The starting design was a nanobody of 125 residues, modelled against a largely helical surface of the transcriptional repressor NrdR from Syntrophotalea carbinolica. None of these binders was made or assayed; their structures and binding effects were all computed.

Target sequence: MKCPFCGFADTRVIDSRLGKEGNNIRRRRECSQCERRFTTFERVEDMLPLIIKKDARRQPFDRKKVIGGIQRACEKRPVSIATIEKIVDTLERQLQESGEREIESKIIGQAVMDALHDLDQVAYVRFASVYRQFKDINEFMAELKDILAEGGNVRDN

Starting nanobody: DVQLVESGGGLVQPGGSLRLSCAASGFLIQLSTMGWFRQAPGKEREFIGAINGLLGRTYYADSEQGRFTISRDNSKNTLYLQMNSLRPEDTAVYYCAKLRFSGGGRYSPSSADYWGQGTLVTVSS

Predicted structure:
């Protein structure tokens, strides 16, 4: 690592300690040229993308917000909190593996709707009604008709 | 811009195997429901199988009898169809598709938002 004082490339670690929560390493370094000392931190890079909202604002990915939305859709449904957490764990892993720096919130909502569609049709409809922010009942009914017309209903299995 | 490009089609003898590829761009296949369809000469496009983006659950048409396997490589953004024990009636143009929602795992050509160009598979001696 380059020295922040003189730019010399050869700096050496003279001390290393784990941070308070064990999620970073504090290192004390000394420059071989100017002999000045400085501290660096080493942590796992968070690869989760920023979420682009409908109004173009960027926000960090909020796991608790996503879980909360799914939980509300699954209220009184036979879908456990463990299943909901697994969906969100999978979403986080897929976003991390994608390497994307930013992602539109609609893509996340779509991915969650696809997962709920396979798990519980009522939870899916509840989530879609909140996620899509329908203006009136006619727009909501049109969405339901489109969904059902794609060839699926729960009585097929 | 969404694009799907199928490859791997060709001439194969009855009983043979073939793996088709579908390279996707413009979206993340790991967050999408993806499917395979085929169209034999003089017939309508028919559903073969699909994979759910998040859960990775696969669905197959009853007619496939376990001969076909759908998989994906998310790092290459590529969908695969492994076809085994091929028969002359499997001769068709094979298409991959990015699918909308479907209840119960049933899909039709109307379920697709985007199609690839297709790749021809010919099963003949």

Numbering runs sequentially along each chain and follows no antibody scheme. The binder's CDR1 lay against target Q94, S98 and A111. CDR2 set L54 and L55 on a mostly nonpolar patch that included target L91, A115 and L119, while its N52 and Y59 hydrogen-bonded to target D118. CDR3 reached target H117 and E150. Each step mutated the best design so far, called the template.

## Step 1: R106→Y and S111→N

The CDR3 mutations R106→Y and S111→N scored above the starting design, and both entered the template. R106 had grazed target E150, whereas Y106 found no lasting contact; binder position 111 only brushed E150 before and after. The pose shifted, and framework N74 lost its hydrogen bond to target Q94. These contacts did not explain the gain.

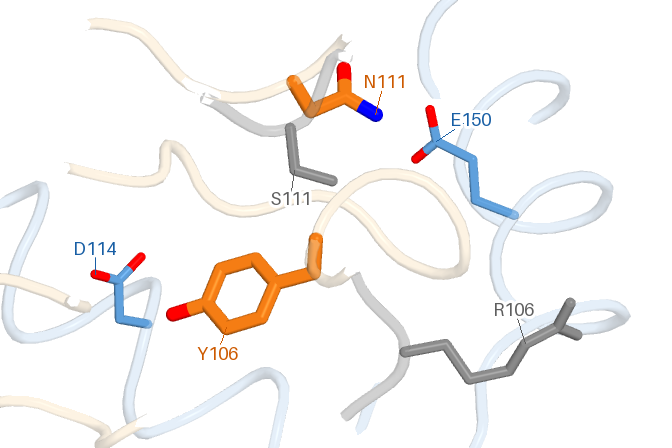
R106→Y and S111→N near target D114 and E150, with the old binder laid onto the new pose, old side chains gray, new ones orange and target residues blue. These views use one predicted model apiece and draw its polar contacts as dashes; the description keeps to bonds found in a majority of the models.

## Step 2: T33→S

With T33→S in CDR1, predicted affinity increased, and the mutation was kept. Both side chains hydrogen-bonded to target D114, and binder Y106 now settled against target E150. Shedding a methyl group while keeping the hydroxyl may have eased the fit.

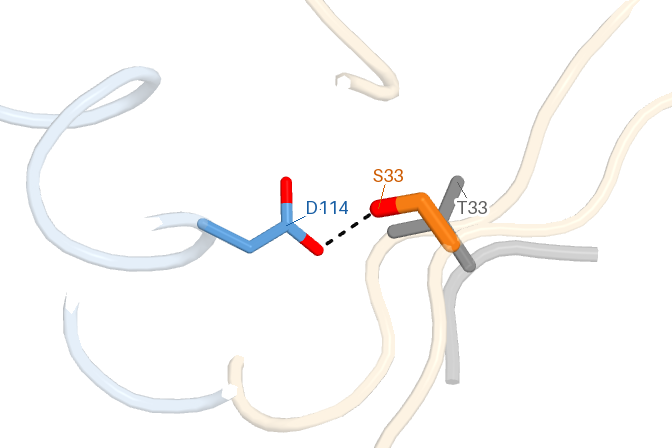
T33→S beside target D114.

## Step 3: L54→H and Y106→H

The pair L54→H and Y106→H was strongly disfavored by the calculation and was discarded. In CDR2, L54 had nestled among target L91, A111, V112 and A115, while Y106 had hydrogen-bonded to the target backbone at D146 and I147. The mutant could not be placed reliably. A polar imidazole may have suited the nonpolar patch poorly, but either mutation could have been responsible.

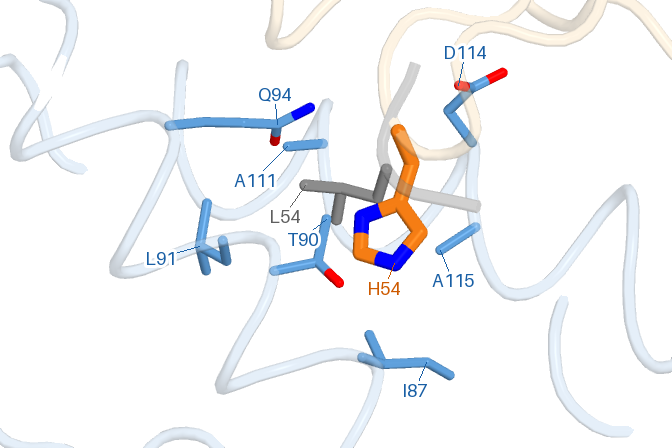
L54→H among target residues including L91, A111 and A115.

## Step 4: L55→R

L55→R in CDR2 scored below the template, so leucine stayed. Arginine kept leucine's contacts with target I87, A115, D118 and L119 and added a salt bridge to D118, while binder Y106 left target E150. The ion pair perhaps failed to repay the cost of bringing a charge onto a largely hydrophobic surface.

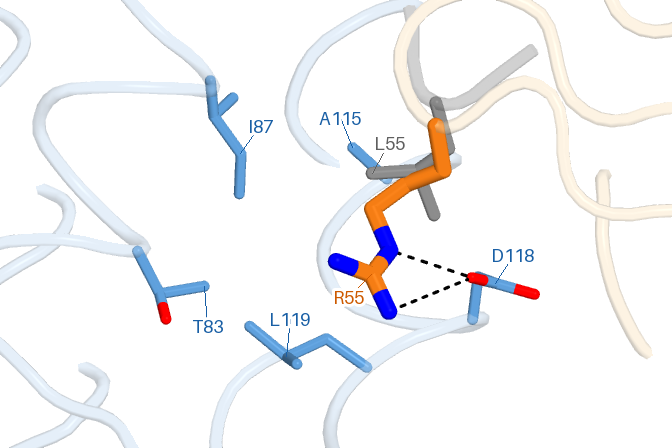
L55→R with target I87, A115, D118 and L119.

## Step 5: L55→N and R57→Y

When L55→N and R57→Y were combined in CDR2, predicted affinity decreased sharply, and neither was retained. No dependable pose emerged. R57 had only skimmed target D118 and L119, so losing the hydrophobic packing of L55 was a plausible cause, though the two effects were not separated.

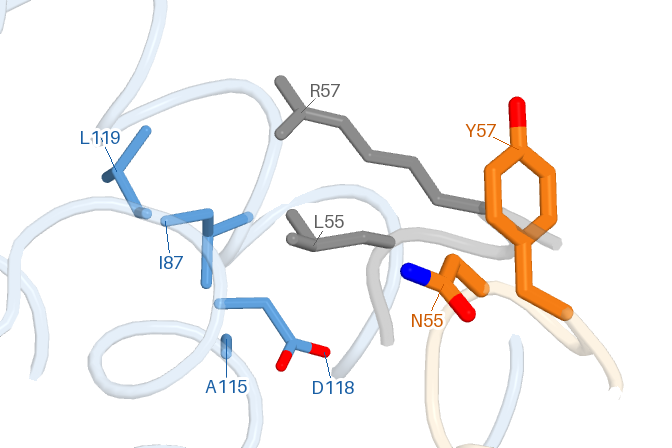
L55→N and R57→Y with target I87, A115, D118 and L119.

## Step 6: S33→D

S33→D scored far below the template and was dropped. Serine had hydrogen-bonded to target D114, whereas the aspartate variant had no trustworthy placement. Replacing a hydrogen-bond donor with a carboxylate probably set two negative charges against each other.

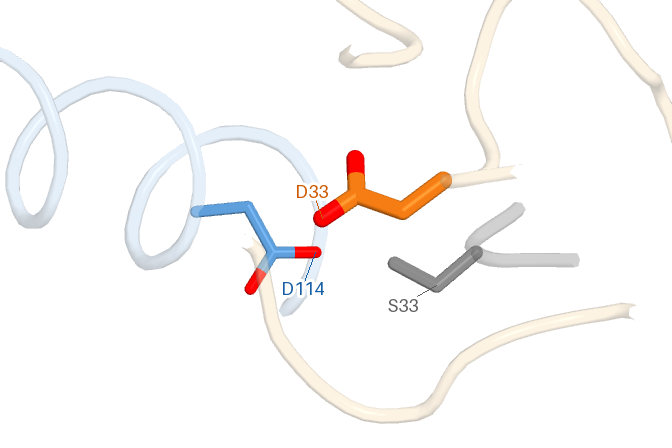
S33→D beside target D114.

## Step 7: Q30→G and F101→W

Q30→G in CDR1 and F101→W in CDR3 were together favored by the calculation, giving a new template. Glycine gave up most of glutamine's contact with target Q94. F101 had rested on target H117 and Y124; in the shifted pose, W101 lay across D114, H117 and D118, forming a backbone hydrogen bond to H117 and a hydrogen bond to D118. Binder S102 also gained a backbone bond to H117. The indole, broader than a phenyl ring and able to donate a hydrogen bond, offered a possible explanation, but neither mutation was tried alone.

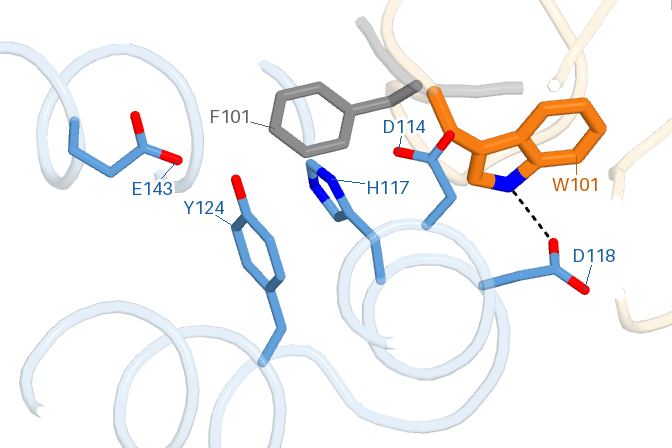
F101→W with target D114, H117, D118 and Y124.

## Step 8: Y106→F and S108→D

Y106→F and S108→D in CDR3 decreased predicted affinity, leaving the template unchanged. Neither position held a persistent target contact before or after. Yet the pose moved, and binder W101 and S102 lost their hydrogen bonds to the target, which suggested an indirect effect through the shape of the loop.

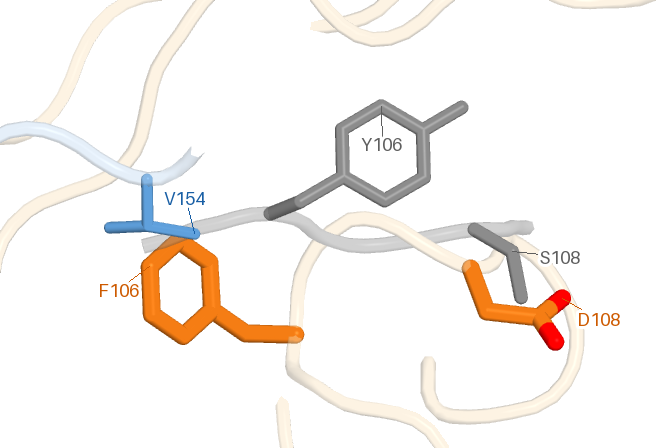
Y106→F and S108→D with target V154, the old binder superimposed on the new pose.

## Step 9: L55→F

L55→F was heavily disfavored by the calculation and was not adopted. The ring still met target I87 and A115 but exchanged D118 and L119 for K86 and T90. As the pose shifted, binder N52 lost its bond to the target D114 backbone, and binder L54 came away from target A111 and V112. Although hydrophobic, phenylalanine was apparently too bulky or too flat to take leucine's place.

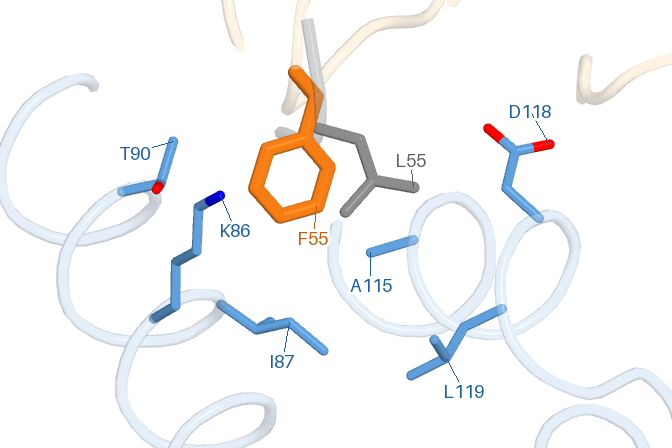
L55→F with target K86, I87, T90, A115, D118 and L119.

## Step 10: N52→H and S102→R

The variant carrying N52→H in CDR2 and S102→R in CDR3 scored far below the template and was set aside. H52 merely grazed target D118, where asparagine had bonded to the D114 backbone. R102 traded serine's contacts with target H117 and E150 for a salt bridge to D146. The pose shifted, and binder S33 also lost its bond to target D114.

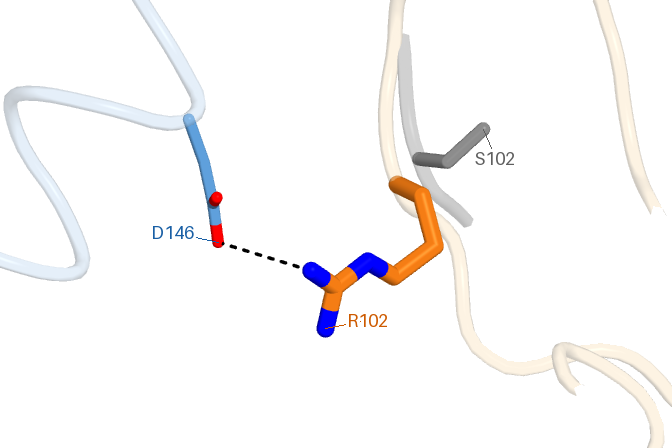
S102→R with target D146, the old binder overlaid on the new pose.

## Step 11: S33→H and N52→H

S33→H and N52→H brought a large decrease in predicted affinity, and the template stood. Both original residues had hydrogen-bonded to target D114, and the mutant yielded no credible pose. Two imidazole rings may have crowded a site that had accommodated small polar groups.

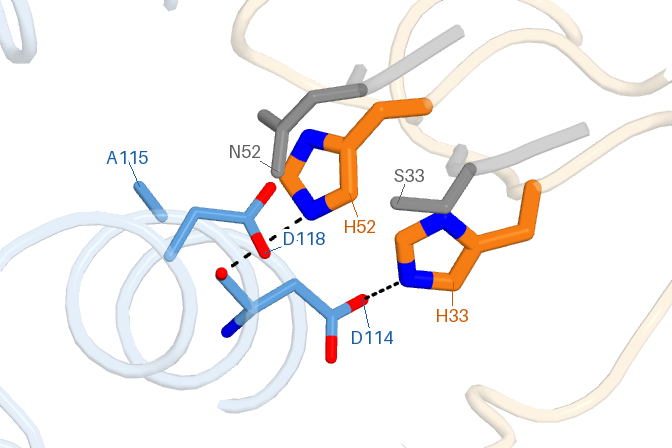
S33→H and N52→H with target D114, A115 and D118.

## Step 12: S102→R

On its own, S102→R scored about level with the template and was not carried forward. Arginine formed a salt bridge with target E150, perhaps offsetting the loss of serine's backbone bond to target H117 and of the bond from binder W101 to target D118. This pointed to N52→H, alone or in combination, as the liability in step 10.

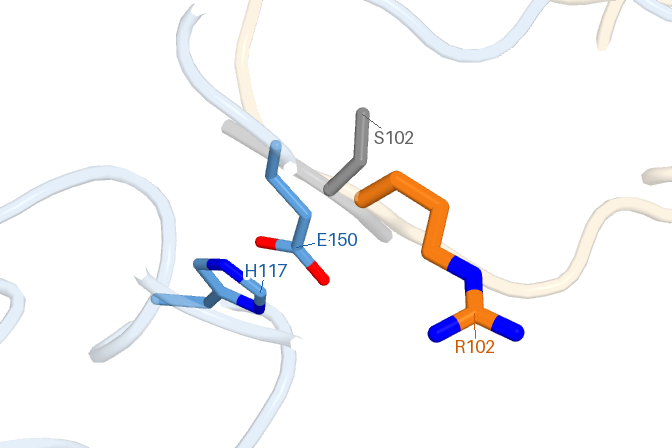
S102→R with target H117 and E150.

## Step 13: G103→K

G103→K in CDR3 was disfavored by the calculation, and glycine remained. Glycine had lightly touched target H117. Lysine lay against target D118 in a shifted pose, while binder W101 lost its hold on D118 and its backbone bond to H117. The long side chain seemed to compete with tryptophan for the same surface.

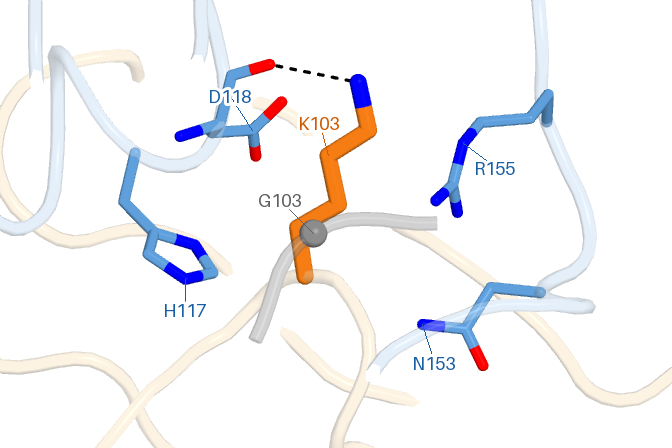
G103→K with target H117, D118, N153 and R155.

## Step 14: G103→E

G103→E also scored below the template and was rejected. Glutamate came close to the like charges of target D146 and E150. Binder R57 lost a salt bridge to target D118, and W101 again lost its backbone bond to target H117. Repulsion probably contributed, but since both charges fared poorly, the loop may have relied on glycine's small size or flexibility.

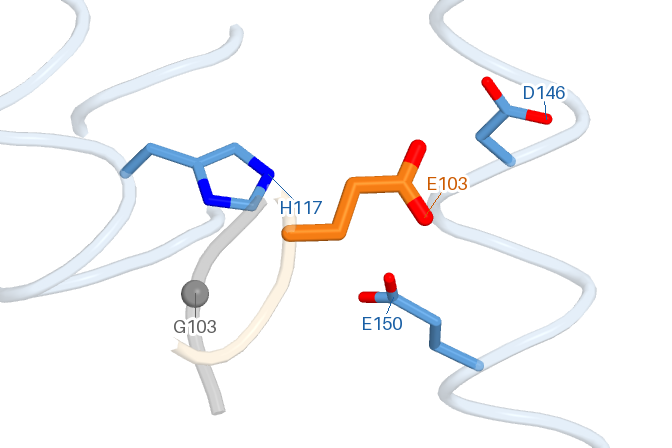
G103→E with target H117, D146 and E150.

## Step 15: L54→R and Y107→R

L54→R in CDR2 and Y107→R in CDR3 left predicted affinity essentially unchanged, and the template was retained. The binder took a different pose, in which R54 abandoned leucine's site on target T90, L91, A111 and V112, lay along I87 and L119, and formed a salt bridge with D118. Binder position 107 had no stable contact in either form. The result therefore suggested an alternative arrangement, without showing that the original site accepted a charge.

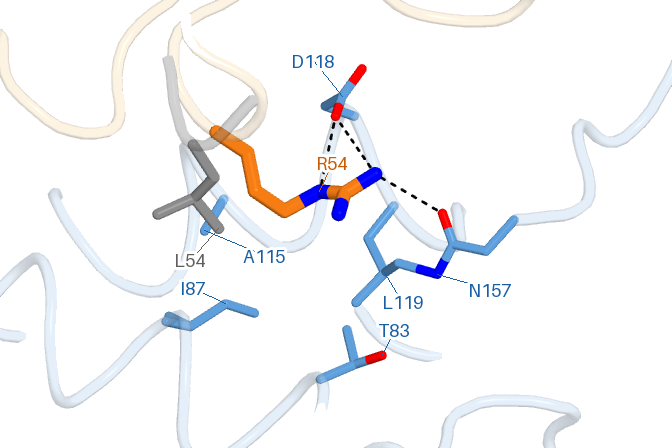
L54→R with target I87, D118 and L119, the old binder laid onto the new pose.

## The final design and the target's preferences

The best design was the template from step 7, carrying Q30→G, T33→S, F101→W, R106→Y and S111→N. It scored far above the start, and its interface was predicted with moderate confidence.

Final nanobody: DVQLVESGGGLVQPGGSLRLSCAASGFLIGLSSMGWFRQAPGKEREFIGAINGLLGRTYYADSEQGRFTISRDNSKNTLYLQMNSLRPEDTAVYYCAKLRWSGGGYYSPSNADYWGQGTLVTVSS

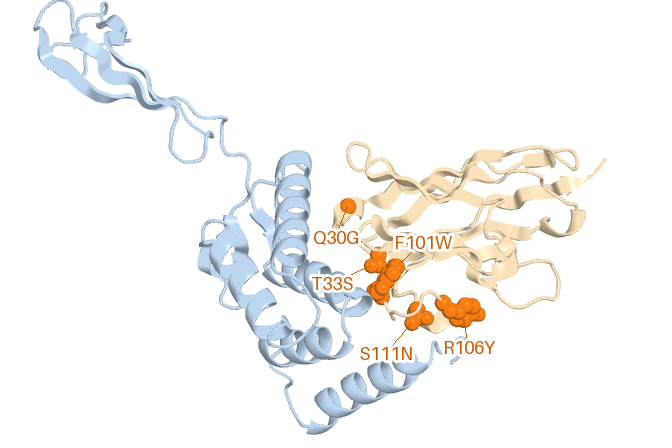
The final complex, with the target pale blue, the binder pale orange and side chains that differ from the start as orange spheres.

The predictions favored a binder that covered the target's nonpolar helical surface with leucines at 31, 54 and 55 and met the adjoining acids with polar groups. Target D114 was best served by compact hydrogen-bonding side chains, binder S33 and N52, while target D118 engaged binder R57, Y59 and W101. In CDR3, the favored arrangement had tryptophan at 101, backbone bonds from 101 and 102 to target H117, and glycine at 103.

The calculations argued against arginine or phenylalanine at binder position 55, an acid at 33, either charge at 103 and probably histidine at 52. Variants in which a new arginine formed a salt bridge at best matched the template, so the predictions favored preserving the existing packing and hydrogen bonds over adding ion pairs.